Scientist: The residue that catches my eye is an isoleucine near the start of a target helix, with binder side chains gathered around it. The target is a DUF2867 domain-containing protein from Mycobacteriaceae.

Target sequence: MTKTQASEHRVRQVHPVDALLSVSTLGRIDYADAFEVGIEHPLERSAEDWMRTILEGAPVHMRIRLLSAWSAIGLKLRPPGSNRTILGWPIRDTVADSVLLGAHSRIGMPGELLLRRRDGGLLFATFVRQDNPIARRLWSTIEDSHVQTVRSLLERVRR

Starting minibinder, 64 residues: MNLTPEDRRLMREDGREFRRLMREAKRKGFSLRERRAFRAMAFFAEYDAKAMAKVVRIVREELR

Predicted structure:
Amino acid sequence: MTKTQASEHRVRQVHPVDALLSVSTLGRIDYADAFEVGIEHPLERSAEDWMRTILEGAPVHMRIRLLSAWSAIGLKLRPPGSNRTILGWPIRDTVADSVLLGAHSRIGMPGELLLRRRDGGLLFATFVRQDNPIARRLWSTIEDSHVQTVRSLLERVRR
Amino acid sequence: MNLTPEDRRLMREDGREFRRLMREAKRKGFSLRERRAFRAMAFFAEYDAKAMAKVVRIVREELR
């Protein structure tokens, strides 16, 4: 890979392995994805601080879009700025290398966001449970938008 | 992101059909949770005429 090509593939979708899925509290995962992003000094911040950088450090228009989208799919988030939350998402677990966010859903589509820091970069994963056929159809109509949004968020993180 | 005048016309037509389908869903006993999921589909389609047409087709299928 040339330097230019490597830069263009800085955010990569990867397969979420079983060890990653095992941290979920959903009981059943109906959709999962994972993305890696290259960062020069990933260990300078905790996983929680990186997740705040990604979500709360996004431009105001992106944060409004995220909050609107999450509200539309019925996620039960706390007010922004609440203790033990990141952009309204309750923190389920946090250690130096890993933070898990989780929210219940009014429409049967609860979700989790996971960030892990590693040497060389960050891993960002999404887990979704789909409790009925209509929730499954809903996710099918928004999956591409979700993927594009995650890529956009991660590409903004400084090297 | 930019809708043509024709796209806007089609979105208005599909918007009216979507609202009709939501009334039909309630009459057919779909739960509030299920109807909210349909409305979420429309929310994500509000600036894309093809996506909105797809949402209308999906809801029709689910109501049959």

How do the two meet?

Colleague: That isoleucine is I134. With the target's L138, I142, A69, A72, I73 and loop residue I107, it forms a largely hydrophobic surface for binder helix 2. Binder helix 3 meets the target's R137. All the structures and binding effects here come from computation, and none is an experimental result.

Scientist: Each round edits the best binder so far, the parent sequence. What does R33D/A40I do?

Colleague: Predicted binding is weaker. In helix 2, R33 hydrogen-bonds to the backbone of the target's R106 and touches I107 and G108. The shorter aspartate keeps only I107, while binder R36 takes over the hydrogen bond. I40 reaches beyond the target's L138 to A72, I73 and I107, so added contacts alone don't ensure a better design.

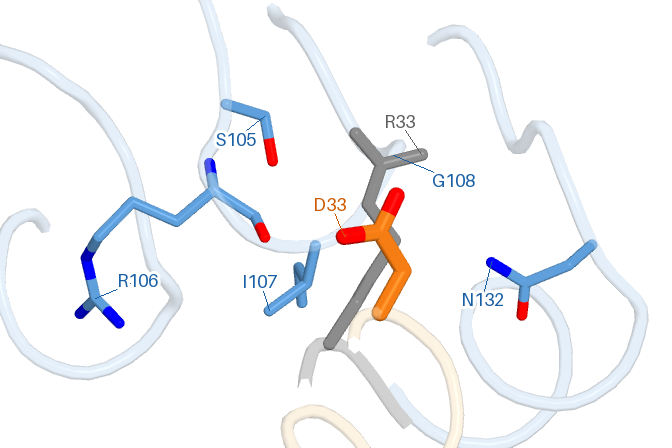
R33D beside target R106, I107 and G108, with the old side chain gray, the new one orange and target residues blue. These views use one predicted model apiece and draw its polar contacts as dashes; some don't hold up in repeat predictions, and the text doesn't count them.

Scientist: What about R36F/F38V?

Colleague: Computed binding goes down sharply. In the parent sequence, these helix 2 residues rest against the target's I107 and I134, respectively. One edit trades a flexible, charged side chain for a ring, and the other shrinks a ring to a branched stub. The variant has no reliable placement, so its new contacts are unknown.

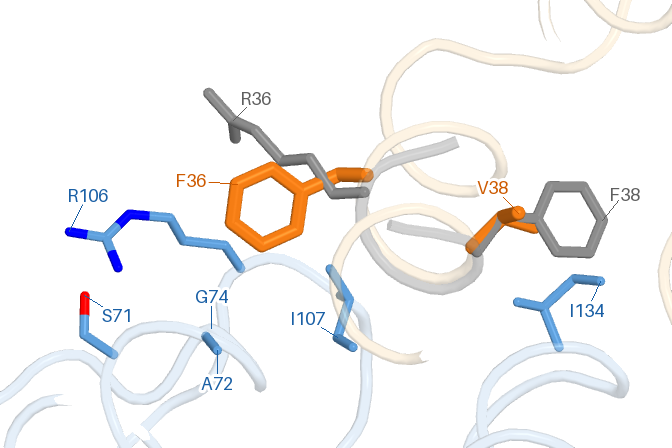
R36F/F38V with target R106, I107 and I134.

Scientist: And A40L/F44I, further along that helix?

Colleague: It ranks far worse. Binder A40 touches the target's L138, and F44 lies among A69, A72, I73 and I142. No dependable complex emerges after the edits. Leucine may crowd the interface, or isoleucine may cover the patch less well than a flat ring, but the pair doesn't separate those possibilities.

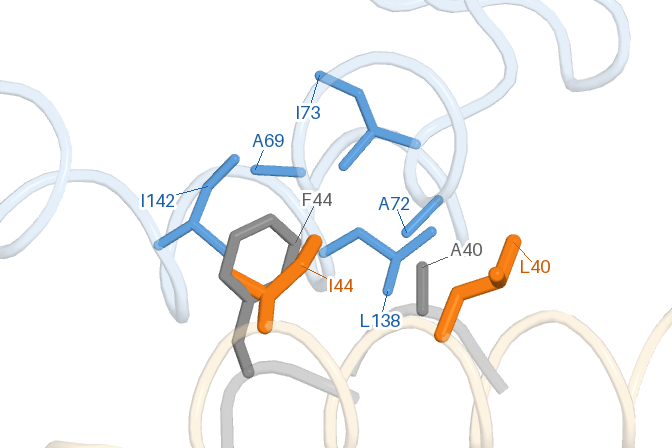
A40L/F44I with target A69, A72, I73, L138 and I142.

Scientist: How does R33D/A37L fare?

Colleague: Predicted affinity decreases. D33 again keeps the target's I107 while losing G108 and the hydrogen bond to R106. Binder A37 touches only I134, whereas leucine also reaches I107, A135 and L138. Either the shortened side chain at 33 or the extra bulk at 37 could be responsible.

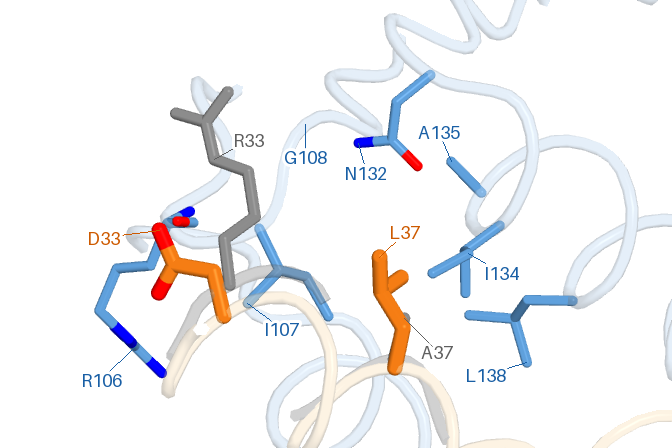
R33D/A37L with target R106, I107, I134, A135 and L138.

Scientist: What happens with A37I alone?

Colleague: It is predicted to impair binding. Isoleucine keeps the target's I134 and adds I107 and L138, but binder F30 loses I134 and binder R33 loses G108. My inference is that a larger residue here nudges its neighbors away from the target.

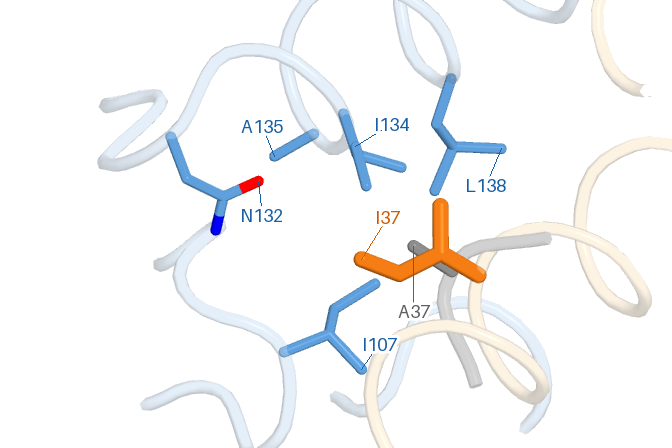
A37I among target I107, I134 and L138.

Scientist: Over on helix 3, what does E61D change?

Colleague: Computed binding stays about level, and the parent sequence is retained. E61 forms a salt bridge with the target's R137, which the shorter aspartate only grazes. Meanwhile, binder F43 gains the target's A69, and binder A37 loses I134. That salt bridge appears to be dispensable.

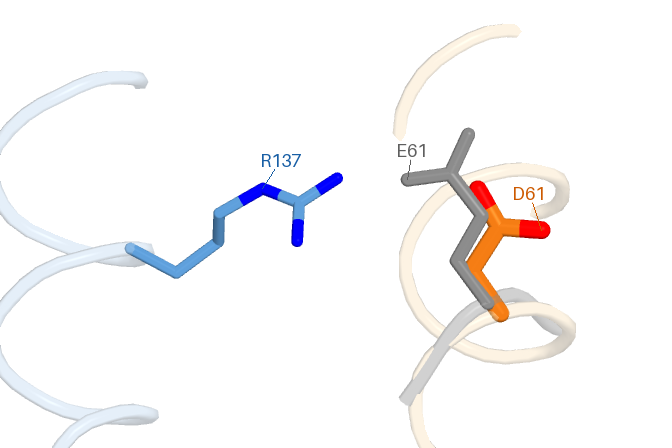
E61D beside target R137.

Scientist: What comes of F44L/E62V?

Colleague: Predicted binding is much weaker. Leucine replaces the ring lying on the target's patch around I73, and valine cannot form the salt bridge that E62, in helix 3, makes with R137. With the variant's position uncertain, I can't say which change matters more.

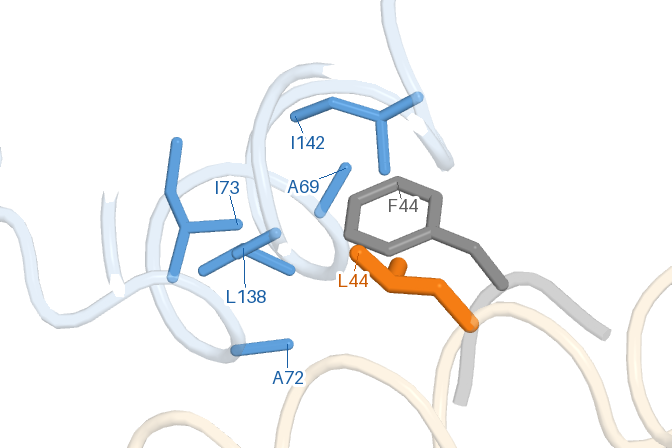
F44L with target A69, A72, I73 and I142.

Scientist: And a round with just A37F?

Colleague: Predicted affinity decreases steeply. The alanine sits against the target's I134, and with phenylalanine there is no trustworthy bound arrangement. Together with the isoleucine and leucine variants, this suggests that helix 2 passes too close to the target here to accommodate a large side chain.

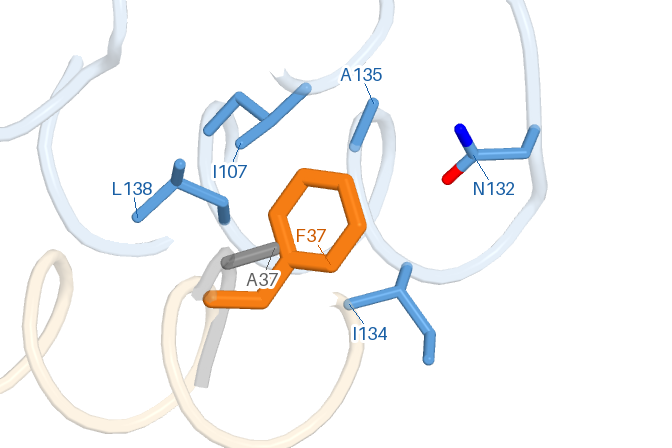
A37F with target I107, I134, A135 and L138.

Scientist: Where does F44W/E62D land?

Colleague: It ranks far worse, and its contacts can't be assigned reliably. Tryptophan is still aromatic but may be too large for F44's place by the target's I73 and I142. Aspartate is still acidic but has less reach toward R137. Keeping the chemical class at both positions isn't enough.

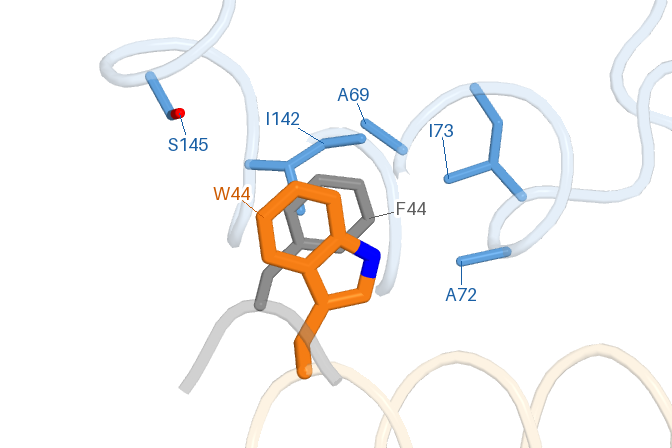
F44W with target A69, A72, I73 and I142.

Scientist: What does F38M do?

Colleague: Computed binding goes up, and this becomes the parent sequence. Methionine touches the target's I134 just as phenylalanine does, while F30, in a binder loop, loses its contact there. A flexible hydrophobic chain may fit around the branched isoleucine more easily, though the contacts themselves don't explain the gain.

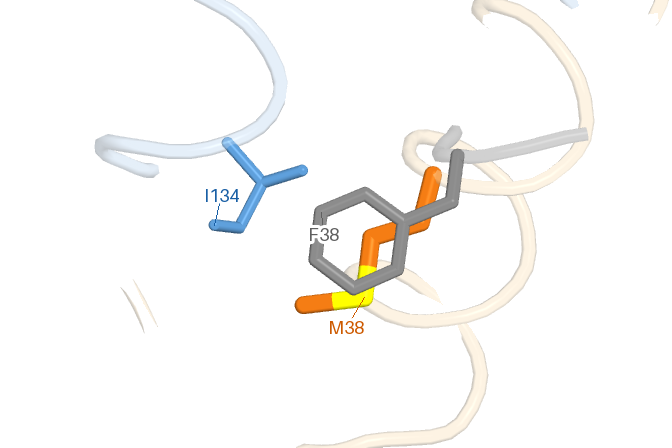
F38M beside target I134.

Scientist: How about R33E/F43W?

Colleague: The pair is predicted to improve binding, so both edits join M38 in the parent sequence. In helix 2, F43 at this stage touches only the target's A72, while the broader tryptophan spans S68, A69 and A72. E33 keeps I107 and gives up G108, and binder R36 now lies against the target's R106 and hydrogen-bonds to its backbone. Wider ring coverage could help, as could less positive charge near R106, although both earlier pairs with aspartate at 33 rank worse.

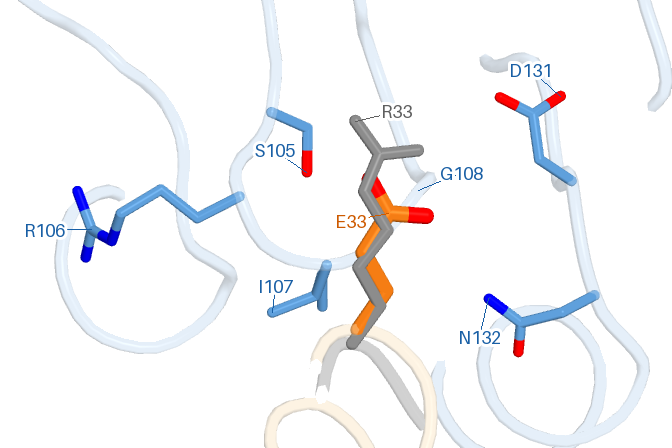
R33E with target R106, I107 and G108.

Scientist: What is the effect of E34L?

Colleague: Predicted binding is weaker. Either side chain touches the target's N132 and I134 from helix 2, so the contact changes lie elsewhere. Binder R36 loses I107 and its hydrogen bond to R106, and A40 loses L138, while E33 gains G108 and M41 gains I134. Leucine may shift the helix into a less favorable position.

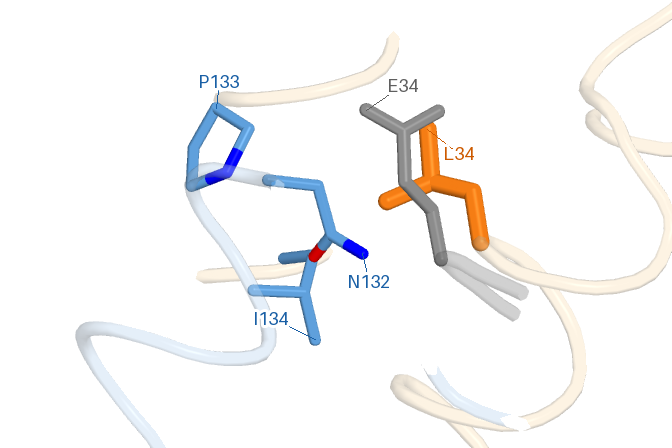
E34L beside target N132, P133 and I134.

Scientist: And E33R/R64A?

Colleague: That variant ranks worse. R33 adds the target's R106 and G108 to its I107 contact, and binder M41 gains T141, but R36 loses both its packing and its hydrogen bond with R106. Position 64, at the binder's end, has no lasting target contact either way. This hints that glutamate suits 33 better, though R64A could act indirectly.

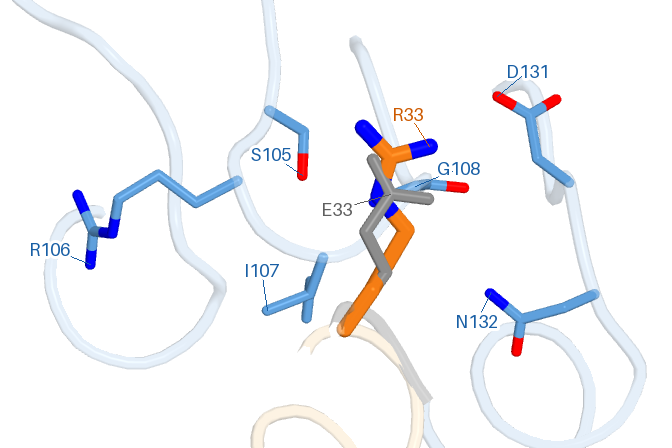
E33R with target R106, I107 and G108.

Scientist: What happens with E46R/I58Y?

Colleague: Predicted affinity increases, and both edits carry forward. In helix 3, I58 touches the target's R137, while the larger tyrosine reaches I134 as well. Position 46, in helix 2, makes no consistent contact before or after. The gain comes despite binder R36 losing its hydrogen bond, A40 losing L138 and E61 losing its salt bridge. Tyrosine's wider coverage is a plausible cause, but the charge reversal at 46 could contribute.

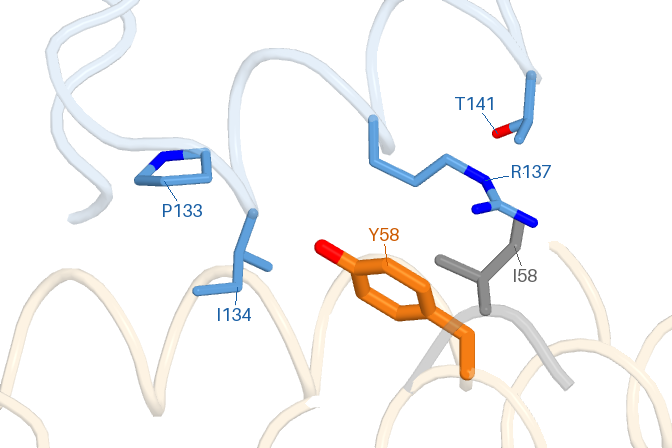
I58Y beside target I134 and R137.

Scientist: How does A37Q/M41G compare?

Colleague: Computed binding goes down a long way. In the parent sequence, A37 meets the target's I107 and I134, and M41 covers L138. The variant can't be placed with confidence. Glutamine may crowd position 37, while glycine removes a hydrophobic side chain and may loosen helix 2.

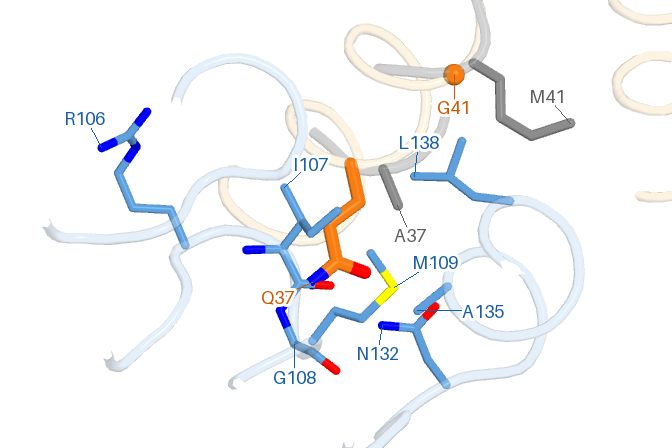
A37Q/M41G laid onto the earlier design's pose, with target I107, A135 and L138.

Scientist: And E33R/F44R?

Colleague: Predicted binding is far weaker, with no convincing bound structure. Binder E33 touches the target's I107, and F44 sits among A69, A72, I73, L138 and I142. Putting a charge into that nonpolar patch is probably costly, although the accompanying E33R prevents a clean attribution.

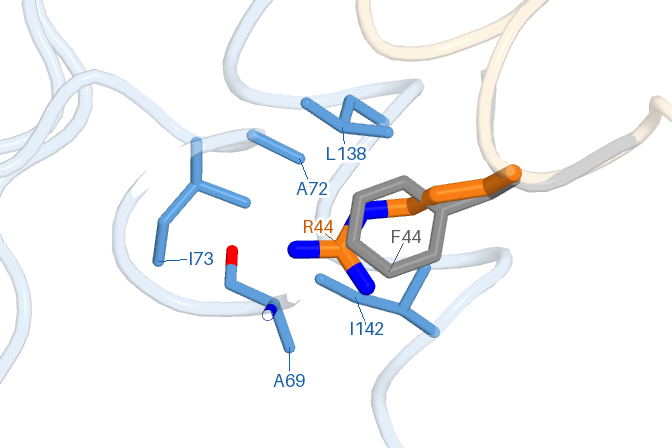
F44R laid onto the earlier design's pose, with target A69, A72, I73, L138 and I142.

Scientist: Which design ranks best overall?

Colleague: The one carrying R33E/F38M/F43W/E46R/I58Y. It ranks far better than the start, and its interface is predicted with confidence.

Its sequence: MNLTPEDRRLMREDGREFRRLMREAKRKGFSLEERRAMRAMAWFARYDAKAMAKVVRYVREELR

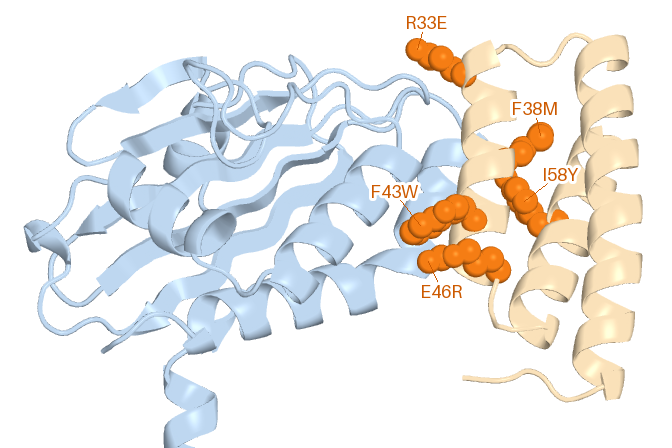
The whole final complex, with the target pale blue, the binder pale orange and side chains that differ from the start as orange spheres.

Scientist: So what does this target want from a binder?

Colleague: The predictions favor a hydrophobic helix face with carefully matched side-chain sizes. Binder F44 occupies the target's patch around I73 and I142, W43 spreads over S68, A69 and A72, and M41 covers L138. Around the target's I134, they favor a small alanine at 37, flexible methionine at 38, glutamate over leucine at 34 and tyrosine at 58. Binder E33 and R36 meet the target's loop at I107, though R36 sits close to the similarly charged R106. The support for E33, W43, R46 and Y58 comes only from paired edits.

The predictions argue against enlarging position 37. They also counsel keeping F44, since every variant replacing it ranks far worse, albeit always alongside another edit. The salt bridge from binder E61 to the target's R137 seems optional, and extra contacts are a poor bargain when they appear to displace neighboring side chains.